Student: The target is the heat-shock protein HslJ from Vibrionaceae, or possibly one domain of it: MNKSVFASVMALFLSACTNTQSVNVSENAAQESQQATMDVTKTNLQHHHWILTKVNGEPVKVVEGFLPPTLEIGEEFTANGHSGCNRYFGQAELEGDQFRVQGMGSTMMACPEPSMELEQLVTDVLSGWSKVTLTENAIMLNGNANNLEFKLQDWVY

The starting design is an 80-residue minibinder: MDFELQIQRNERDGYFMVAVEKPDDGKKFILDIDMEEFELIDVGAFDDSDDYDEDEAREFFEENKDEIKEEKEEYLEEHQ

Structure prediction before any mutation:
């Protein structure tokens, strides 16, 4: 009759271990804010190659065989890159930490609809005012409707 | 000679985009050019282009490629 009590004690043993570990895991959210910010200046934005990695905090979805969108700001603070389908070009402006690309032009290729949708999203953020946050290896553009995160991929490599 | 060119390079991917504005008729378009081979990859338009014609843009490149190449080389010298 009393042998079944020993089996119950062993089961409680496993339950106790599981409960303590799962409570501590939920505190990882604070690590994402540890990167030091950099001054948002024309000089710090120019002559870098940026590759889109996140849209609204989620990994960007790129159609197989296509490249992720890019941003490069060059001489005279001009911007160019790939938006998911077409190449684009325009005159960038920086007002404090607010950024936009004006006078945009692009190539006019037709692509699969997911690539055209990504292009529309990227160009909407670039052509409107967005808030720039800059770190050692990332740039974030927070637009009115969508947020973009690019990672540094300079030619030093 | 009867046009204005604005050149911008993509340093990593090795192309440059040339904005063309023709003052005589106000037409504007974009040439996307491979930097190393100096070959036309594609053409395009500005968002505010009223009278864009793809065949006209491609013909412009072929008719003016020597002058465009000279402007590219001057741009690269200036921005070494």
């Amino acid at each position: 009759m009393n042998k079944s009590v020993f089996a119950s004690v062993m089961a409680l043993f496993l339950s106790a271990c599981t409960n303590t570990q799962s409570v501590n895991v939920s505190e990882n959210a604070a690590q994402e804010s540890q990167q030091a910010t950099m001054d948002v200046t024309k000089t710090n934005l120019q002559h870098h190659h940026w590759i889109l990695t996140k849209v609204n905090g989620e990994p960007v979805k790129v159609v197989e065989g296509f490249l992720p969108p890019t941003l490069e700001i060059g001489e005279e603070f001009t911007a160019n890159g790939h938006s998911g389908c077409n190449r684009y070009f325009g005159q960038a402006e920086l007002e404090g930490d607010q950024f936009r690309v004006q006078g945009m032009g692009s190539t006019m290729m037709a692509c699969p609809e997911p690539s055209m949708e990504l292009e529309q999203l990227v160009t909407d953020v670039l052509s409107g005012w967005s808030k720039v946050t800059l770190t050692e290896n990332a740039i974030m553009l927070n637009g009115n409707a969508n947020n973009l995160e690019f990672k540094l991929q300079d030619w030093v490599y | 000679m009867d046009f204005e060119l604005q050149i911008q390079r993509n340093e990593r991917d090795g192309y440059f985009m040339v904005a063309v504005e023709k003052p005589d008729d106000g037409k504007k378009f974009i040439l996307d050019i491979d930097m190393e081979e100096f070959e036309l990859i594609d053409v395009g338009a500005f968002d505010d282009s009223d009278d864009y014609d793809e065949d006209e843009a491609r013909e412009f490149f072929e008719e003016n490629k020597d002058e465009i190449k000279e402007e590219k080389e001057e741009y690269l010298e200036e921005h070494q």

Where does it sit?

Tutor: Against the target's strands and neighboring loops, with its fourth strand pairing with the target's backbone. Every structure and binding outcome here is computed, and none is measured.

Student: What does N10Q do? The binder's Asn10, in strand 1, hydrogen-bonds to target Asn80.

Tutor: Predicted affinity is lower, so the starting design remains our template, the best design so far. Gln10 loses that bond, probably because its amide reaches too far.

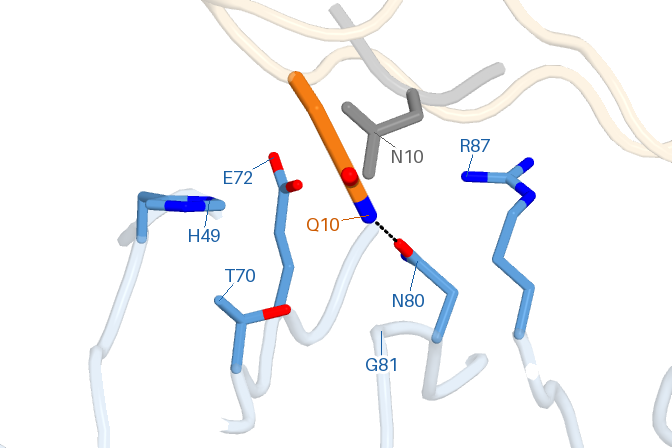
N10Q near target Glu72 and Asn80, with the old binder laid onto the new pose, the old side chain gray, the new one orange and target residues blue. Dashes in these pictures mark polar contacts in a single prediction; the text follows the consensus of the predictions, so the two can differ.

Student: And D32A? Asp32, in strand 3, forms a salt bridge with target Arg87.

Tutor: It is predicted to improve binding and becomes the template. Ala32 only grazes Arg87, while binder Ile41 now packs against it. The salt bridge may not repay the cost of stripping water from its charges.

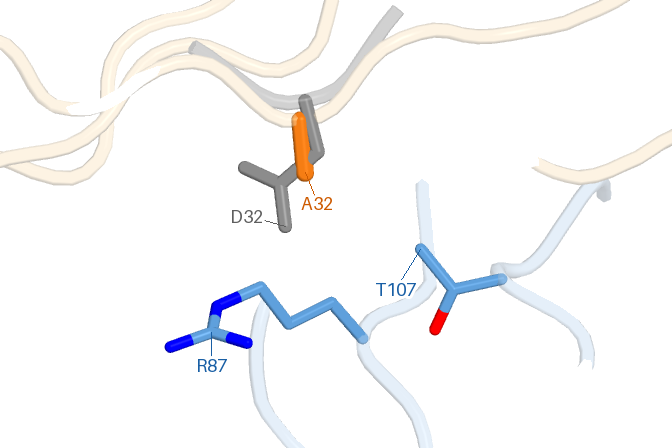
D32A beside target Arg87 and Thr107.

Student: What about N10D+I30L? Asn10 touches target Glu72 and Asn80, and Ile30, in strand 3, lies against target Gly105 and Ser106.

Tutor: Predicted affinity is much lower. Leu30 adds contact with target Phe89, but Asp10 puts a negative charge beside Glu72. Repulsion is a plausible cause, though neither substitution is isolated.

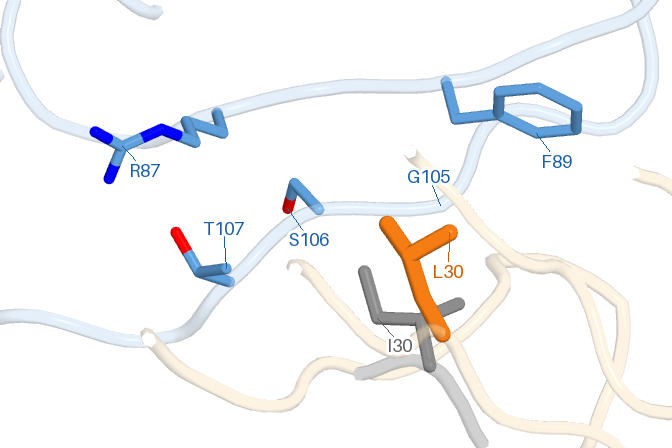
I30L with target Phe89, Gly105 and Ser106.

Student: How does I41L+Y52Q fare? Ile41, in strand 4, meets target Arg87, and the binder's loop residue Tyr52 meets target Met108.

Tutor: The pair is predicted to be harmless, without benefit, so the template stays. Leu41 loosens from Arg87 and Gln52 still rests on Met108, suggesting that neither original side chain is essential.

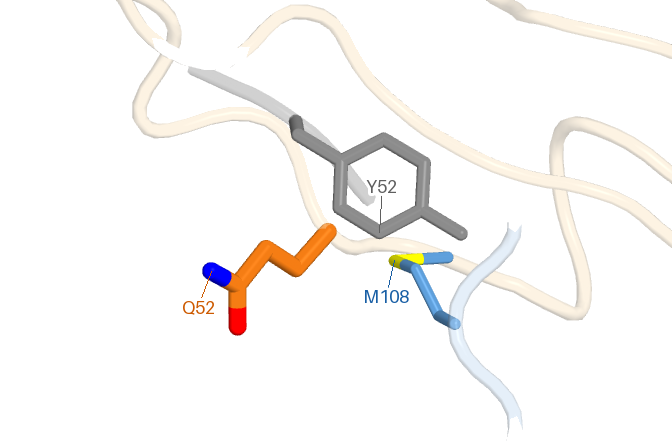
Y52Q next to target Met108.

Student: R12F+D47L changes the binder's loops. Arg12 touches target His49, Gln153 and Trp155, and Asp47 shares a backbone hydrogen bond with target Met104.

Tutor: Predicted affinity is higher, and both are carried forward. Phe12 nestles against target His47, His48, His49 and Glu72, and binder Glu11 gains contact with that His47. Leu47 keeps the backbone bond and packs against Met104. Burying either nonpolar side chain could explain the gain.

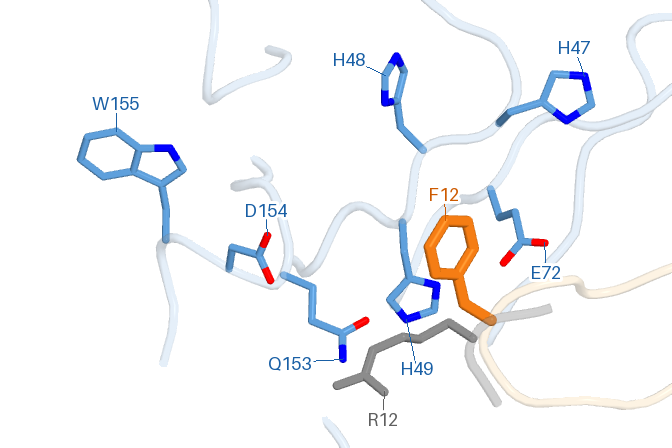
R12F among target His47, His48, His49 and Glu72.

Student: What of Y15F+I30M? Tyr15, in strand 2, leans on target Arg87, and Ile30 now touches target Phe89 and Ser106.

Tutor: This variant is predicted to impair binding. Phe15 retains Arg87 and adds target Gly81, while Met30 trades Phe89 for target Gly105. The missing hydroxyl or methionine's flexibility might be responsible.

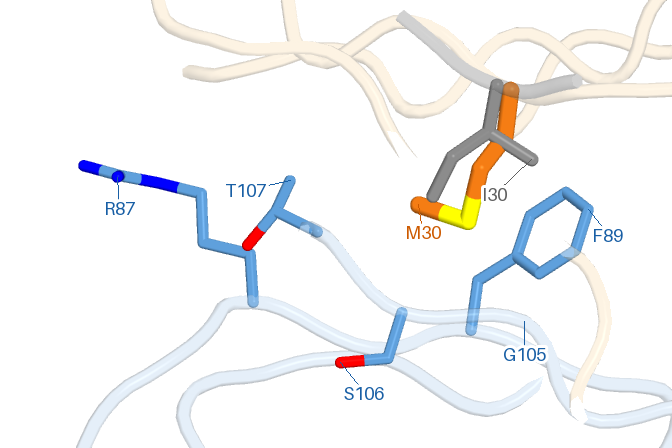
I30M with target Phe89, Gly105 and Ser106.

Student: And I41Y+F46I, both in strand 4? Ile41 contacts target Arg87, and Phe46 contacts target Phe89.

Tutor: Together they are predicted to be harmful. Tyr41 still reaches Arg87, whereas Ile46 only skims Phe89. Extra bulk at 41 or branching at 46 may fit poorly, but the contacts don't settle it.

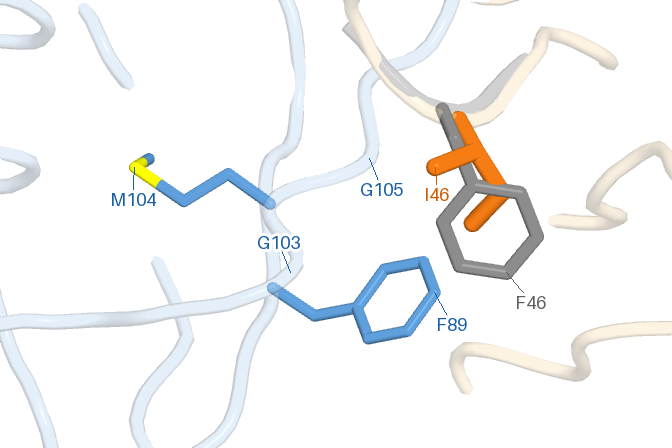
F46I near target Phe89 and Met104.

Student: How about E11N+L47T? The binder's loop residue Glu11 hydrogen-bonds to target His47, and Leu47 lies on target Met104.

Tutor: Predicted affinity is far lower. Thr47 holds on to Met104, but Asn11 loses the histidine, and binder Phe12 loses its packing with target His47, His48 and Glu72. That suggests Glu11 helps seat its loop, although Thr47 could share the blame.

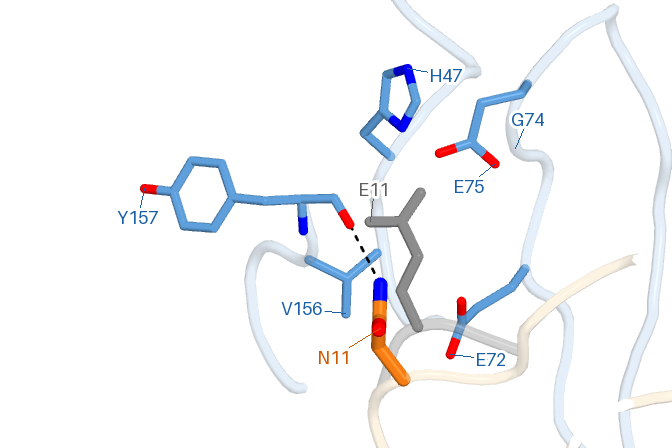
E11N with target His47, Glu72 and Tyr157.

Student: What happens with F29Y+I30V+I41L+H79R? Phe29, in strand 3, has no steady partner. Ile30 touches target Phe89 and Ser106, Ile41 target Arg87, and His79, in the binder's helix, target Glu75.

Tutor: The set is predicted to be helpful and becomes the template. Arg79 keeps Glu75 and adds a salt bridge to target Glu76. Val30 retains Phe89, Leu41 just brushes Arg87, and Tyr29 still lacks a partner. The charge pair is an appealing explanation, but no substitution can be credited alone.

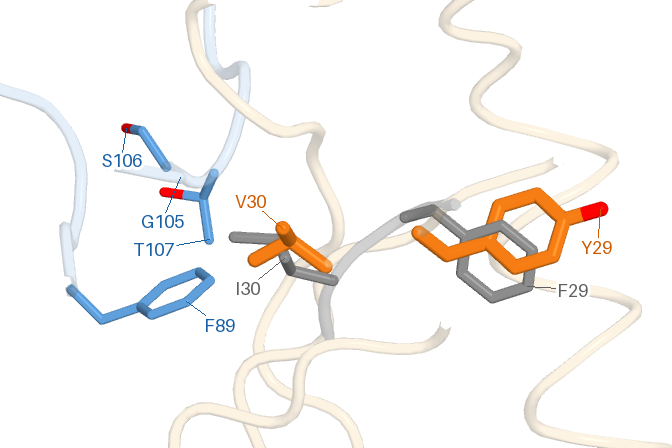
I30V and F29Y, with target Phe89, Gly105 and Ser106.

Student: And Y15K+L41W+V43T+F46L? Tyr15 and, faintly, Leu41 touch target Arg87. Val43, in strand 4, pairs its backbone with target Met108, and Phe46 meets target Phe89.

Tutor: They are predicted to impair binding severely. Those contacts fade, along with hydrogen bonds from binder residues 9 to 11. Lys15 may be repelled by Arg87, though too much changes to single out a cause.

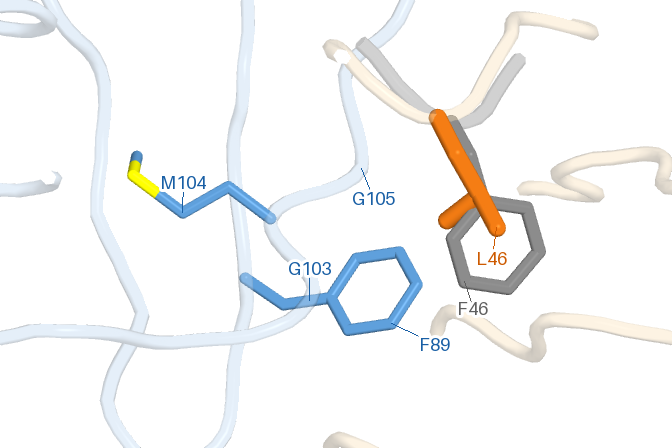
F46L near target Phe89 and Gly105.

Student: What does F46P do alone, replacing the ring that rests on target Phe89?

Tutor: Predicted affinity is about unchanged, and the template keeps Phe46. Pro46 makes little contact, while binder Val30 picks up target Gly105 and Ser106. The ring appears dispensable, so its loss alone probably doesn't explain the earlier variants at 46.

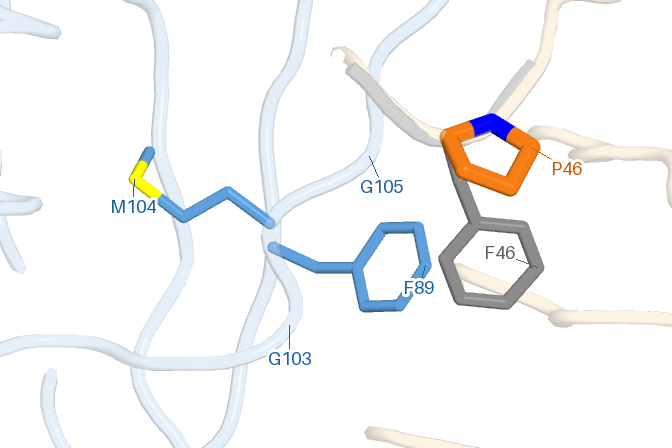
F46P with target Phe89, Met104 and Gly105.

Student: And D42K? Asp42, in strand 4, sits against target Thr107.

Tutor: It is predicted to be very harmful. Lys42 contacts target Met109 instead, the pose shifts, and binder Arg9 loses its bonds to target Glu75 and Asn80. A long, positive side chain seems to fit badly here.

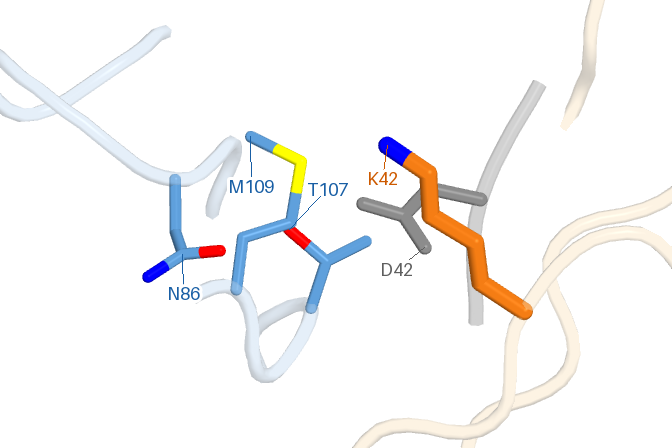
D42K beside target Thr107 and Met109.

Student: What about R9L+E11R+Y15D+G44T? Arg9, in strand 1, forms a salt bridge with target Glu75. Glu11 bonds to target His47, Tyr15 touches target Arg87, and Gly44, in strand 4, grazes target residues 106 to 108.

Tutor: Predicted affinity is much lower, and no reliable placement emerges, so new contacts can't be read. The altered charges may disrupt several pairings at once.

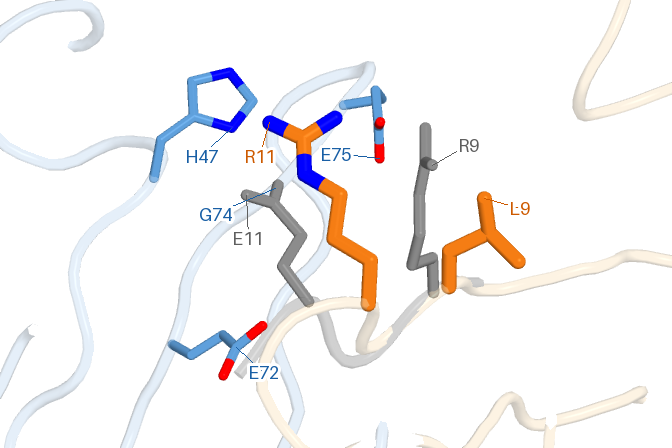
E11R and R9L, with the variant laid onto the earlier design's pose, near target His47, Glu72 and Glu75.

Student: How does N10T+L47I do? Asn10 hydrogen-bonds to target Glu72 and Asn80, and Leu47 covers target Met104 and Gly105.

Tutor: This variant is predicted to be harmless but is not adopted. Thr10 packs against Asn80 without those hydrogen bonds, and Ile47 keeps both packing and backbone bonding with Met104. Compact size and neutrality may matter more at 10 than the bonds themselves.

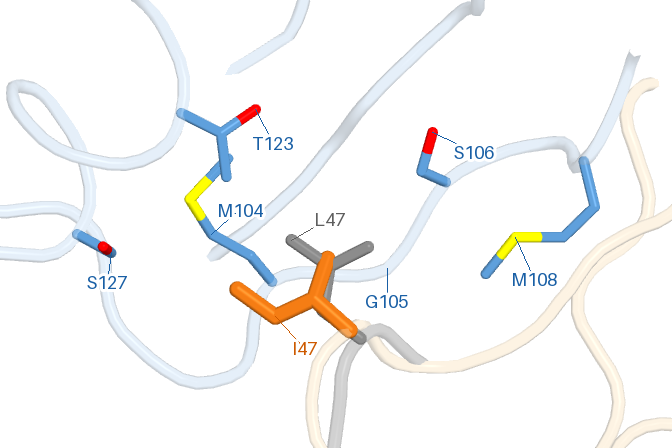
L47I next to target Met104 and Gly105.

Student: And Q8Y+D42L? Gln8, in strand 1, touches target Thr78 and Phe89, and Asp42 touches target Thr107.

Tutor: The pair is predicted to impair binding greatly. Those contacts persist, with Tyr8 adding target Gly90 and Leu42 target Met109, so contacts don't explain the drop. Leu42, like Lys42, may be too large or lack a useful negative charge, but Tyr8 could also be responsible.

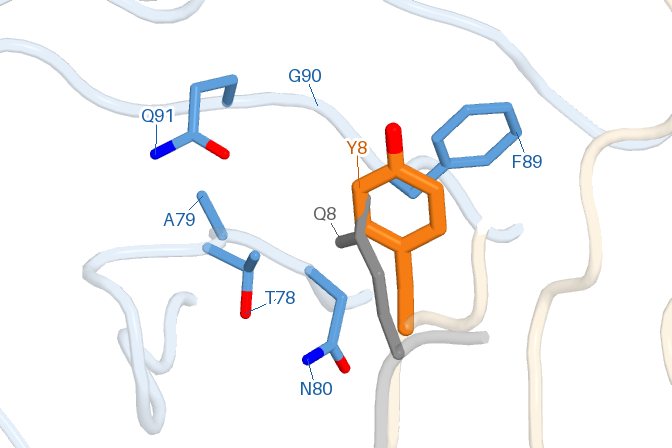
Q8Y with target Thr78, Phe89 and Gly90.

Student: What does V20A+Y75W do? Val20, in strand 2, makes no lasting target contact, and the binder's helical Tyr75 hydrogen-bonds to target Glu75.

Tutor: It is predicted to improve binding, and both substitutions are kept. Trp75 packs against Glu75 in place of the hydrogen bond, while Ala20 stays out of contact. The broader ring may cover more surface, or Ala20 may act through the binder's fold.

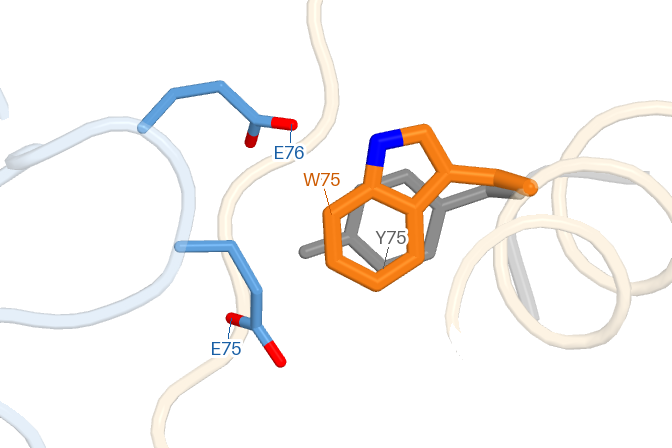
Y75W beside target Glu75 and Glu76.

Student: Which design comes out best overall?

Tutor: That one, with predicted affinity far higher than the start's and a confidently modelled interface. It carries R12F+V20A+F29Y+I30V+D32A+I41L+D47L+Y75W+H79R: MDFELQIQRNEFDGYFMVAAEKPDDGKKYVLAIDMEEFELLDVGAFLDSDDYDEDEAREFFEENKDEIKEEKEEWLEERQ

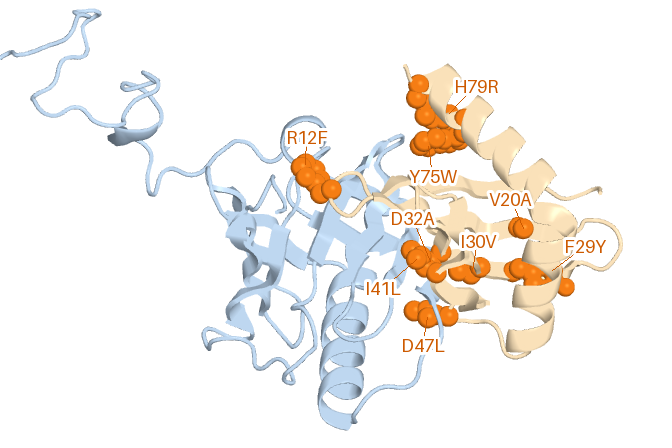
The final complex, with the target pale blue, the binder pale orange and side chains that differ from the start as orange spheres.

Student: So what does this target want from a binder?

Tutor: The predictions favor backbone hydrogen bonds from binder positions 43, 45 and 47 to target Met108, Ser106 and Met104, and from position 9 to target Asn80. Between these anchors, binder Gln8, Tyr15, Met17, Ala19, Val30 and the replaceable Phe46 cover the surface around target Arg87 and Phe89. Alanine is preferred to aspartate at binder position 32, and a compact, neutral side chain suits 10.

Though the evidence comes from combined substitutions, they also favor glutamate at 11 and an aromatic ring at 12 against the target's histidines, and an aliphatic residue at 47. Arginines at 9 and 79 and tryptophan at 75 suit the target's acidic Glu75 and Glu76 patch.

They disfavor a longer or acidic residue at binder position 10, lysine in place of Asp42, and, less certainly, leucine at 42, bulk at 8 or a charge at 15.